The target is FlgC, a protein of the rod in the flagellar basal body of Pseudomonadota. Its site is a largely helical surface where hydrophobic side chains are bordered by charged ones.

Target sequence: MSKIVYLLFCLVLHSLSASAGNGGLLDSLEISAAGMKVQSKRMSIVSQNMANADATGILPGETPYQRKIIFFKLKPDRKTGIDLVQVYKISKDQSDFQVKFDPKHPAADSRGYVLYPNVDRLVETMDAKEAQRSYEANMNALEISKSMVKQTLDILR

The starting design, a 64-residue minibinder: DSLLAFLLFRLLFLLQVRAMIERIMKVQEEFGHDDPDDREFNQEQLRGVNKAIAKTAKAIKALQ

This is the structural model for those sequences.
Amino acid sequence: MSKIVYLLFCLVLHSLSASAGNGGLLDSLEISAAGMKVQSKRMSIVSQNMANADATGILPGETPYQRKIIFFKLKPDRKTGIDLVQVYKISKDQSDFQVKFDPKHPAADSRGYVLYPNVDRLVETMDAKEAQRSYEANMNALEISKSMVKQTLDILR
Amino acid sequence: DSLLAFLLFRLLFLLQVRAMIERIMKVQEEFGHDDPDDREFNQEQLRGVNKAIAKTAKAIKALQ
Repeated sequence: MSKIVYLLFCLVLHSLSASAGNGGLLDSLEISAAGMKVQSKRMSIVSQNMANADATGILPGETPYQRKIIFFKLKPDRKTGIDLVQVYKISKDQSDFQVKFDPKHPAADSRGYVLYPNVDRLVETMDAKEAQRSYEANMNALEISKSMVKQTLDILR
Repeated sequence: DSLLAFLLFRLLFLLQVRAMIERIMKVQEEFGHDDPDDREFNQEQLRGVNKAIAKTAKAIKALQ
């Protein structure tokens, strides 16, 4: 009887230890860190687009700055075995450039038209706000993990 | 024997908590969210868990 109780207790302890060792808090930390990283890169790309929204060519008919697009993917992390988000690639937006009539502009073609970047500042601003919200959500999850560690230690003291 | 099993579980769990604290510190440093208050908070938690680990290890040794 006591041997059976001991075995069951050890089995429960092993399950709890394995769960704690592979547990959701450490996985949550890795998910949050990966999210913060990709959203920080996304904000950087948006900032580049906004900074170059009026960057025309300097020669007649020359192509202007082309909007950058960021793509994400989920990749299994070798350390944890969970899927973590990461940057897959950064590409150029294939949408049409804006065309504006400005015959005095150095980049004006023979008809007086200038190619402007395919960047819409309102769209970029909205994308920046979404990236910031996602970053802050991941940062808040990290702060929750810190609070849970403190509470756990207070109980164990 | 049940006391020994309890102390072994406590030790393993405390080691996991220490790993959590160390990872939080590394993440906050990487993203620049490690101002002096955050560093002190994390260091205090790390000191607390190390003290608890040492106390638990001493208790296990006393049973053997």

The binder's first helix lies along target residues that include Leu26, Leu29, Leu142, Val149 and Leu156. A loop reaches the target's Tyr135, and the second helix meets its Lys146, Lys150 and Leu153. Every structure and outcome here is computed, and none has been checked by experiment. Each trial mutates the binder and is compared with the parent, the best design up to that point.

## Trial 1: position 13

Mutating phenylalanine 13 to isoleucine, in the first helix, gives a design that comes out ahead in the prediction. The ring lay against the target's Thr152 and Leu156, while isoleucine keeps only Leu156. The binder's Val17 also moves from target Leu153 to Thr152. A smaller side chain may let the helix settle better, though the contacts alone do not explain the gain. Ile13 is carried forward.

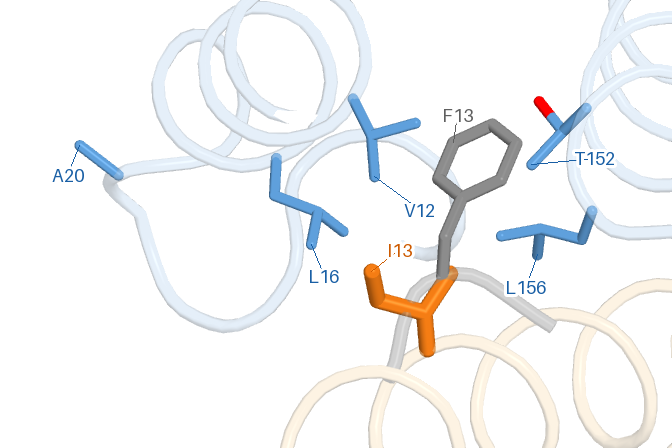
Phenylalanine 13 to isoleucine near target Thr152 and Leu156, with the old side chain gray, the new one orange and target residues blue. Dashes in these pictures mark polar contacts in a single prediction; some don't hold up in repeat predictions, and the text doesn't count them.

## Trial 2: position 17

With valine 17 changed to threonine, the design scores below the parent. Valine, one helical turn from Ile13, rests against the target's Thr152, whereas threonine only grazes that residue and Val149. The two side chains have nearly the same shape, so the likely cost is a hydroxyl replacing a methyl in mostly nonpolar surroundings. Valine stays.

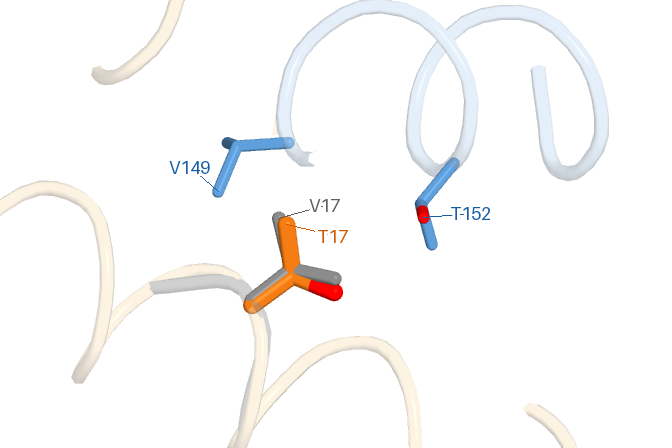
Valine 17 to threonine beside target Val149 and Thr152, with the old binder laid onto the new pose.

## Trial 3: position 48

Glycine 48 to arginine, in the second helix, is predicted to bind more tightly. Glycine hardly reaches the target's Leu153. Arginine lies against that leucine, hydrogen bonds to its backbone and forms a salt bridge with target Asp154. Its long stem and charged tip seem well suited to this boundary between hydrophobic and acidic surface. The binder's Val17 also regains target Leu153, and its Arg10 bonds to the backbone of target Arg157. Arg48 joins the parent.

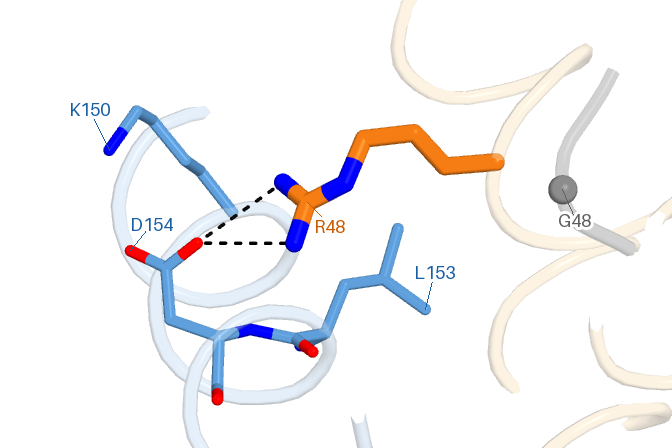
Glycine 48 to arginine, with target Lys150, Leu153 and Asp154.

## Trial 4: position 17

On the new parent, valine 17 to threonine comes out far behind in the prediction. Valine touches the target's Thr152 and Leu153, but threonine keeps only Leu153, and the binder shifts on the target. Hydrogen bonds from binder Arg10 to target Arg157 and from binder Gln28 to target Glu143 disappear. Together with trial 2, this suggests that a nonpolar residue here helps seat the whole helix, and valine is retained.

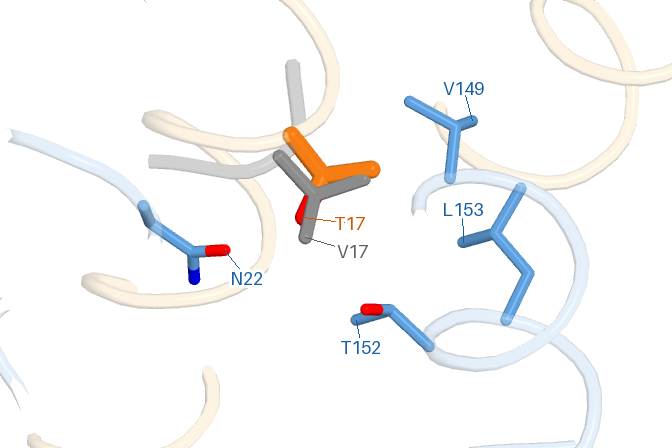
Valine 17 to threonine, with target Val149, Thr152 and Leu153.

## Trial 5: position 52

Changing alanine 52 to glutamine leaves the prediction about level. Alanine, in the second helix, has no lasting contact with the target. Glutamine reaches the target's terminal Arg157 and hydrogen bonds to its backbone, but the binder's Arg10 loses its own bond there. One interaction may simply replace the other, and the parent is unchanged.

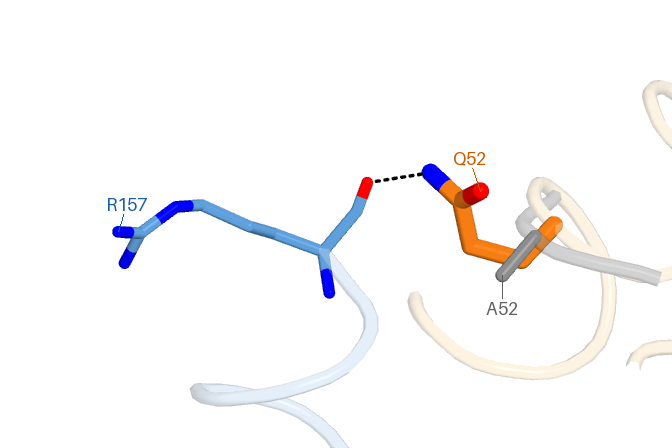
Alanine 52 to glutamine beside target Arg157.

## Trial 6: position 16

Glutamine 16 to asparagine scores about the same as the parent. Glutamine only brushes the target's Gly23 from the first helix, and the shorter amide makes no consistent contact. There appears to be little to lose here, and the mutation is not kept.

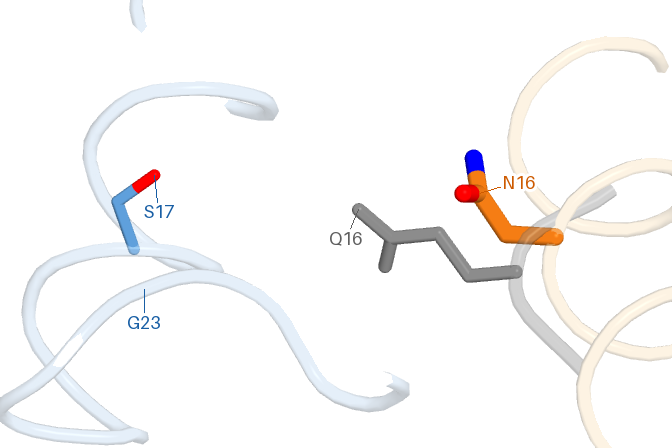
Glutamine 16 to asparagine, with target Ser17 and Gly23.

## Trial 7: positions 27 and 52

Valine 27 to isoleucine and alanine 52 to glutamine, made together, score above the parent. In the first helix, isoleucine keeps valine's contacts with target Ala33 and Leu142 and extends to Leu29. Gln52 rests against target Arg157, while binder Arg10 loses its bond to that residue and leans on target Leu156.

Gln52 alone made no clear difference on this same parent. That points to fuller hydrophobic packing by Ile27, although the two mutations could depend on each other. Both are carried forward.

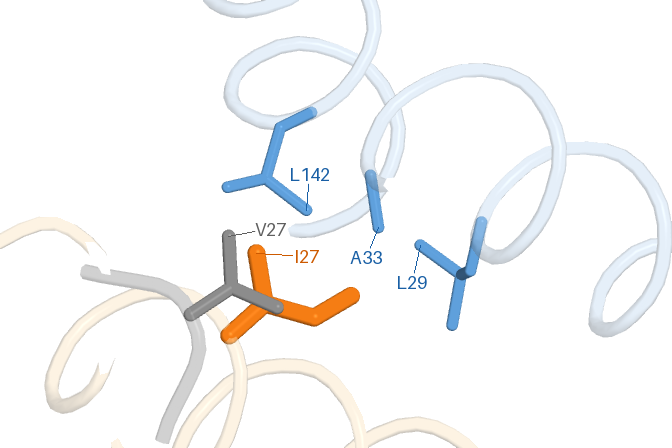
Valine 27 to isoleucine, with target Leu29, Ala33 and Leu142.

## Trial 8: position 41

The design with phenylalanine 41 changed to leucine is predicted to bind more weakly. From the second helix, the ring lies against the target's Lys146 and Lys150, and leucine holds neither. The binder also loses the hydrogen bond from Gln28 to target Glu143 and the contact from Gln45 to target Val149. Lysine stems are nonpolar, and a broad ring probably covers them better than leucine can. Phenylalanine remains.

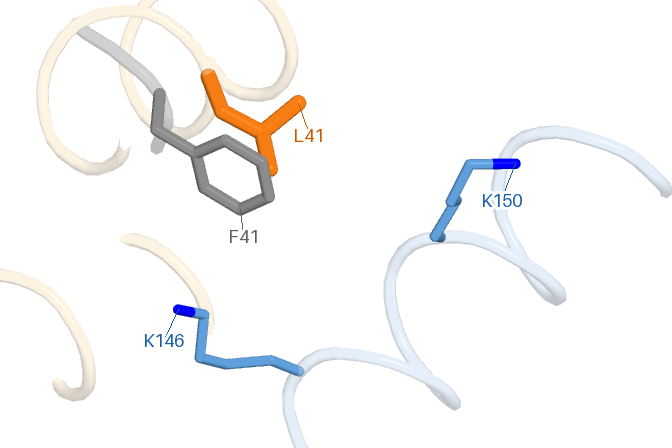
Phenylalanine 41 to leucine, with target Lys146 and Lys150.

## Trial 9: position 4

Leucine 4 to methionine makes no clear difference to the prediction. Leucine, near the binder's N-terminus, touches the target's Val5. The more flexible methionine finds no stable partner, and binder Arg10 slips off target Leu156. These contacts seem to count for little, and the parent stands.

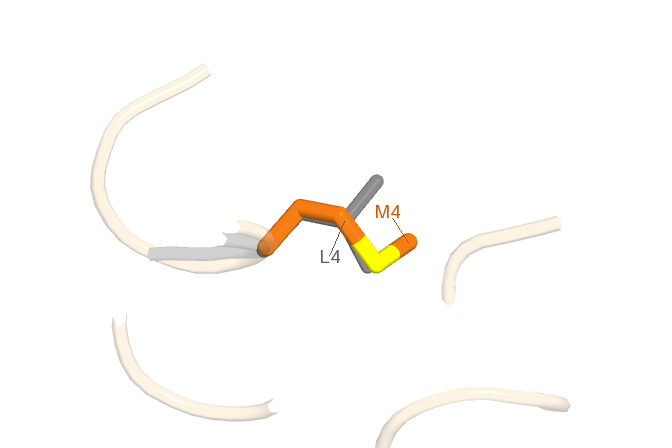
Leucine 4 to methionine, with the old binder laid onto the new pose and no target residue near enough to draw.

## Trial 10: position 52

When glutamine 52 becomes leucine, the design scores level with the parent. Either side chain rests against the target's Arg157, so the amide appears dispensable. The binder's Leu4, Leu8 and Leu12 lose touch with the target's N-terminal helix at no evident cost. Glutamine is retained.

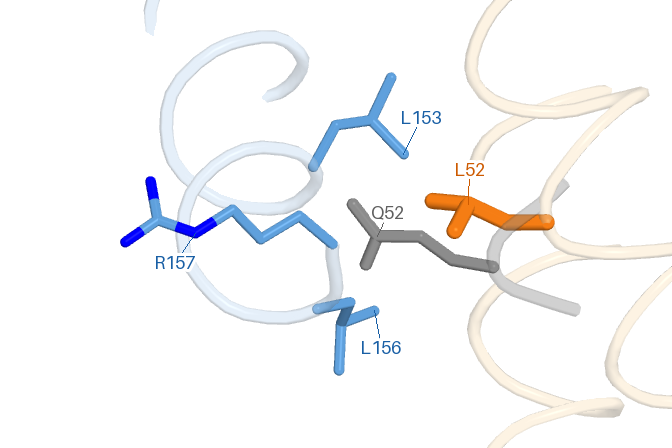
Glutamine 52 to leucine, with target Leu153, Leu156 and Arg157.

## Trial 11: position 41

Phenylalanine 41 to tyrosine comes out even in the prediction. Tyrosine preserves the ring's contacts with target Lys146 and Lys150. The binder's Gln28 and Gln45 lose the same interactions as in trial 8, this time without a penalty, which suggests that leucine's shortfall comes from leaving the lysines uncovered. The added hydroxyl brings no evident gain, so phenylalanine stays.

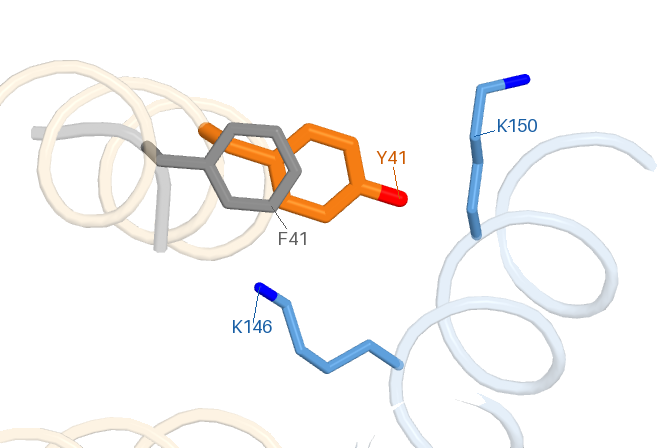
Phenylalanine 41 to tyrosine, with target Lys146 and Lys150.

## Trial 12: position 10

Replacing arginine 10 with lysine, in the first helix, leaves predicted binding essentially unchanged. Both residues lie against the target's Leu156 and hydrogen bond to its backbone, so either long, basic side chain seems to serve. A new bond from binder Gln52 to the backbone of target Leu153 does not tip the balance, and arginine is kept.

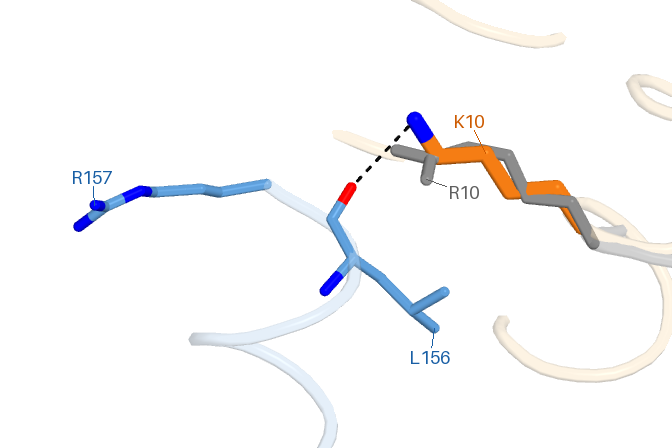
Arginine 10 to lysine, with target Leu156 and Arg157.

## Trial 13: positions 19 and 23

Alanine 19 to leucine with arginine 23 to tryptophan, both in the first helix, scores far below the parent. Alanine sits against the target's Leu26, which the larger leucine only skims. Arginine touches target Leu29 and forms a salt bridge with Glu30; tryptophan contacts both but has no charge to pair with the acid. Contacts with the target's N-terminal helix also fade. The lost salt bridge is a plausible cause, but neither mutation is tested alone. Both are dropped.

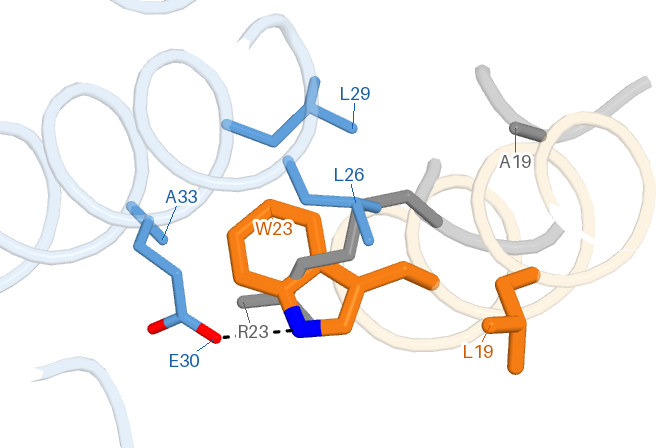
Alanine 19 to leucine and arginine 23 to tryptophan, with target Leu26, Leu29, Glu30 and Ala33.

## Trial 14: position 8

Leucine 8 to isoleucine is predicted to bind about as well as the parent. Leucine touches the target's Phe9, and isoleucine does not. Nearby contacts rearrange: binder Phe6 meets target Tyr6, while binder Phe9 and Ile13 take over from Leu12 against target Leu13. This end of the first helix seems to have several comparable arrangements, and the parent is kept.

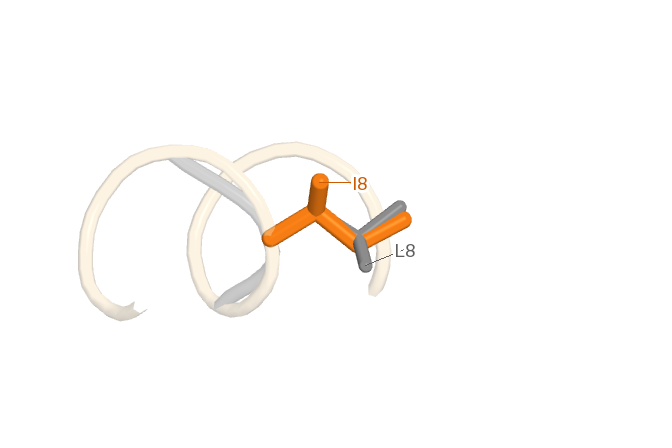
Leucine 8 to isoleucine, with the old binder laid onto the new pose and no target residue within drawing range.

## Trial 15: position 4

The prediction stays about the same for leucine 4 to valine. The shorter side chain gives up the contact with target Val5, as methionine did, which again suggests that this contact is peripheral. Leucine remains.

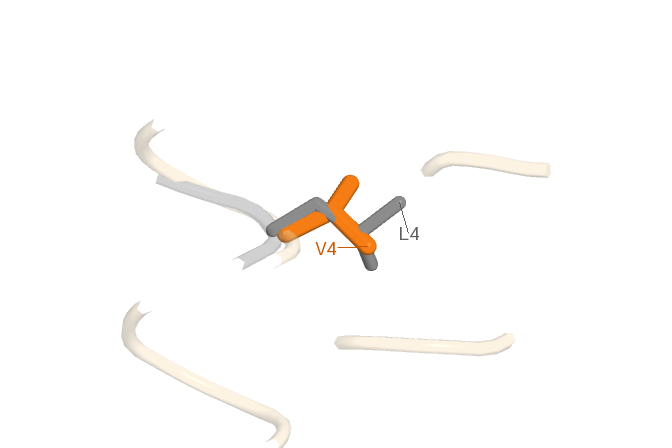
Leucine 4 to valine, with the old binder laid onto the new pose and no target residue close enough to show.

## Trial 16: position 33

Histidine 33 to valine, in the loop between the helices, falls far behind in the prediction. Histidine hydrogen bonds to the target's Tyr135 and nestles against it and Met139. Valine cannot make that side-chain bond and touches target Met36 instead. The binder's Met20, Arg23 and Ile24 all lose target Leu29, and new contacts elsewhere do not compensate. The polar ring probably anchors the loop and helps position the first helix. Histidine stays.

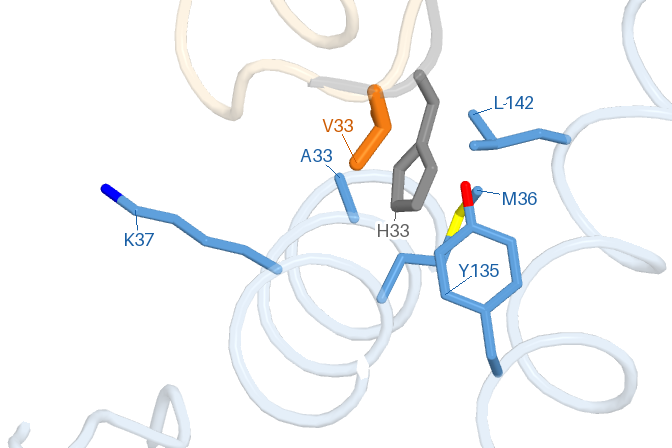
Histidine 33 to valine, with target Ala33, Met36, Lys37, Tyr135 and Leu142, and the old binder laid onto the new pose.

## Trial 17: position 19

Alanine 19 to aspartate scores on a par with the parent. Aspartate keeps the contact with target Leu26, while the binder's Leu4, Leu8 and Arg10 lose some packing. Tolerance of a charge suggests that the position is partly exposed, though it does not tell us whether leucine did harm in trial 13. The mutation is not adopted.

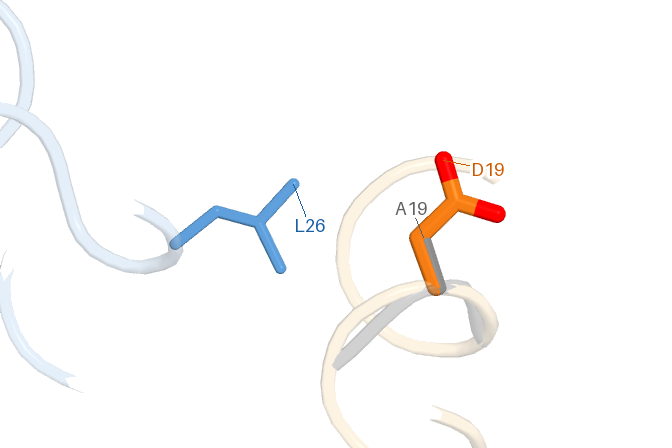
Alanine 19 to aspartate beside target Leu26.

## What the target asks of a binder

The best design is the one from trial 7, carrying Ile13, Ile27, Arg48 and Gln52. It scores far above the start, and its interface is predicted with confidence.

Final sequence: DSLLAFLLFRLLILLQVRAMIERIMKIQEEFGHDDPDDREFNQEQLRRVNKQIAKTAKAIKALQ

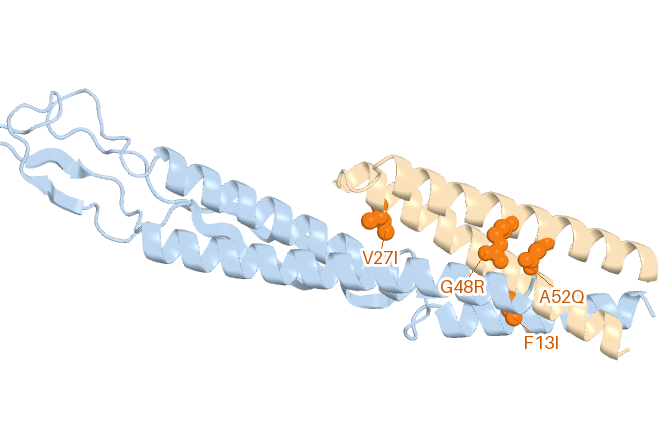
The final complex, with the target pale blue, the binder pale orange and side chains that differ from the start as orange spheres.

The predictions favor a hydrophobic face on the binder's first helix, with valine at 17 against target Thr152 and Leu153, and probably isoleucine at 27 against target Leu29, Ala33 and Leu142. The binder's Met20, Ile21, Ile24 and Phe31 fill out that face, though they are untested. Isoleucine is preferred to phenylalanine at 13, even though it keeps no firm target contact in the final model.

Around this core, the predictions favor histidine at 33 for target Tyr135, an aromatic ring at 41 across target Lys146 and Lys150, and arginine at 48 for target Leu153 and Asp154. Arginine at 23, paired with target Glu30, also looks worth keeping. Binder positions 4, 8, 10, 16 and 52 tolerate the substitutions tried, and 19 accepts aspartate. The models advise against threonine at 17, valine at 33, leucine at 41, and the pairing of leucine at 19 with tryptophan at 23.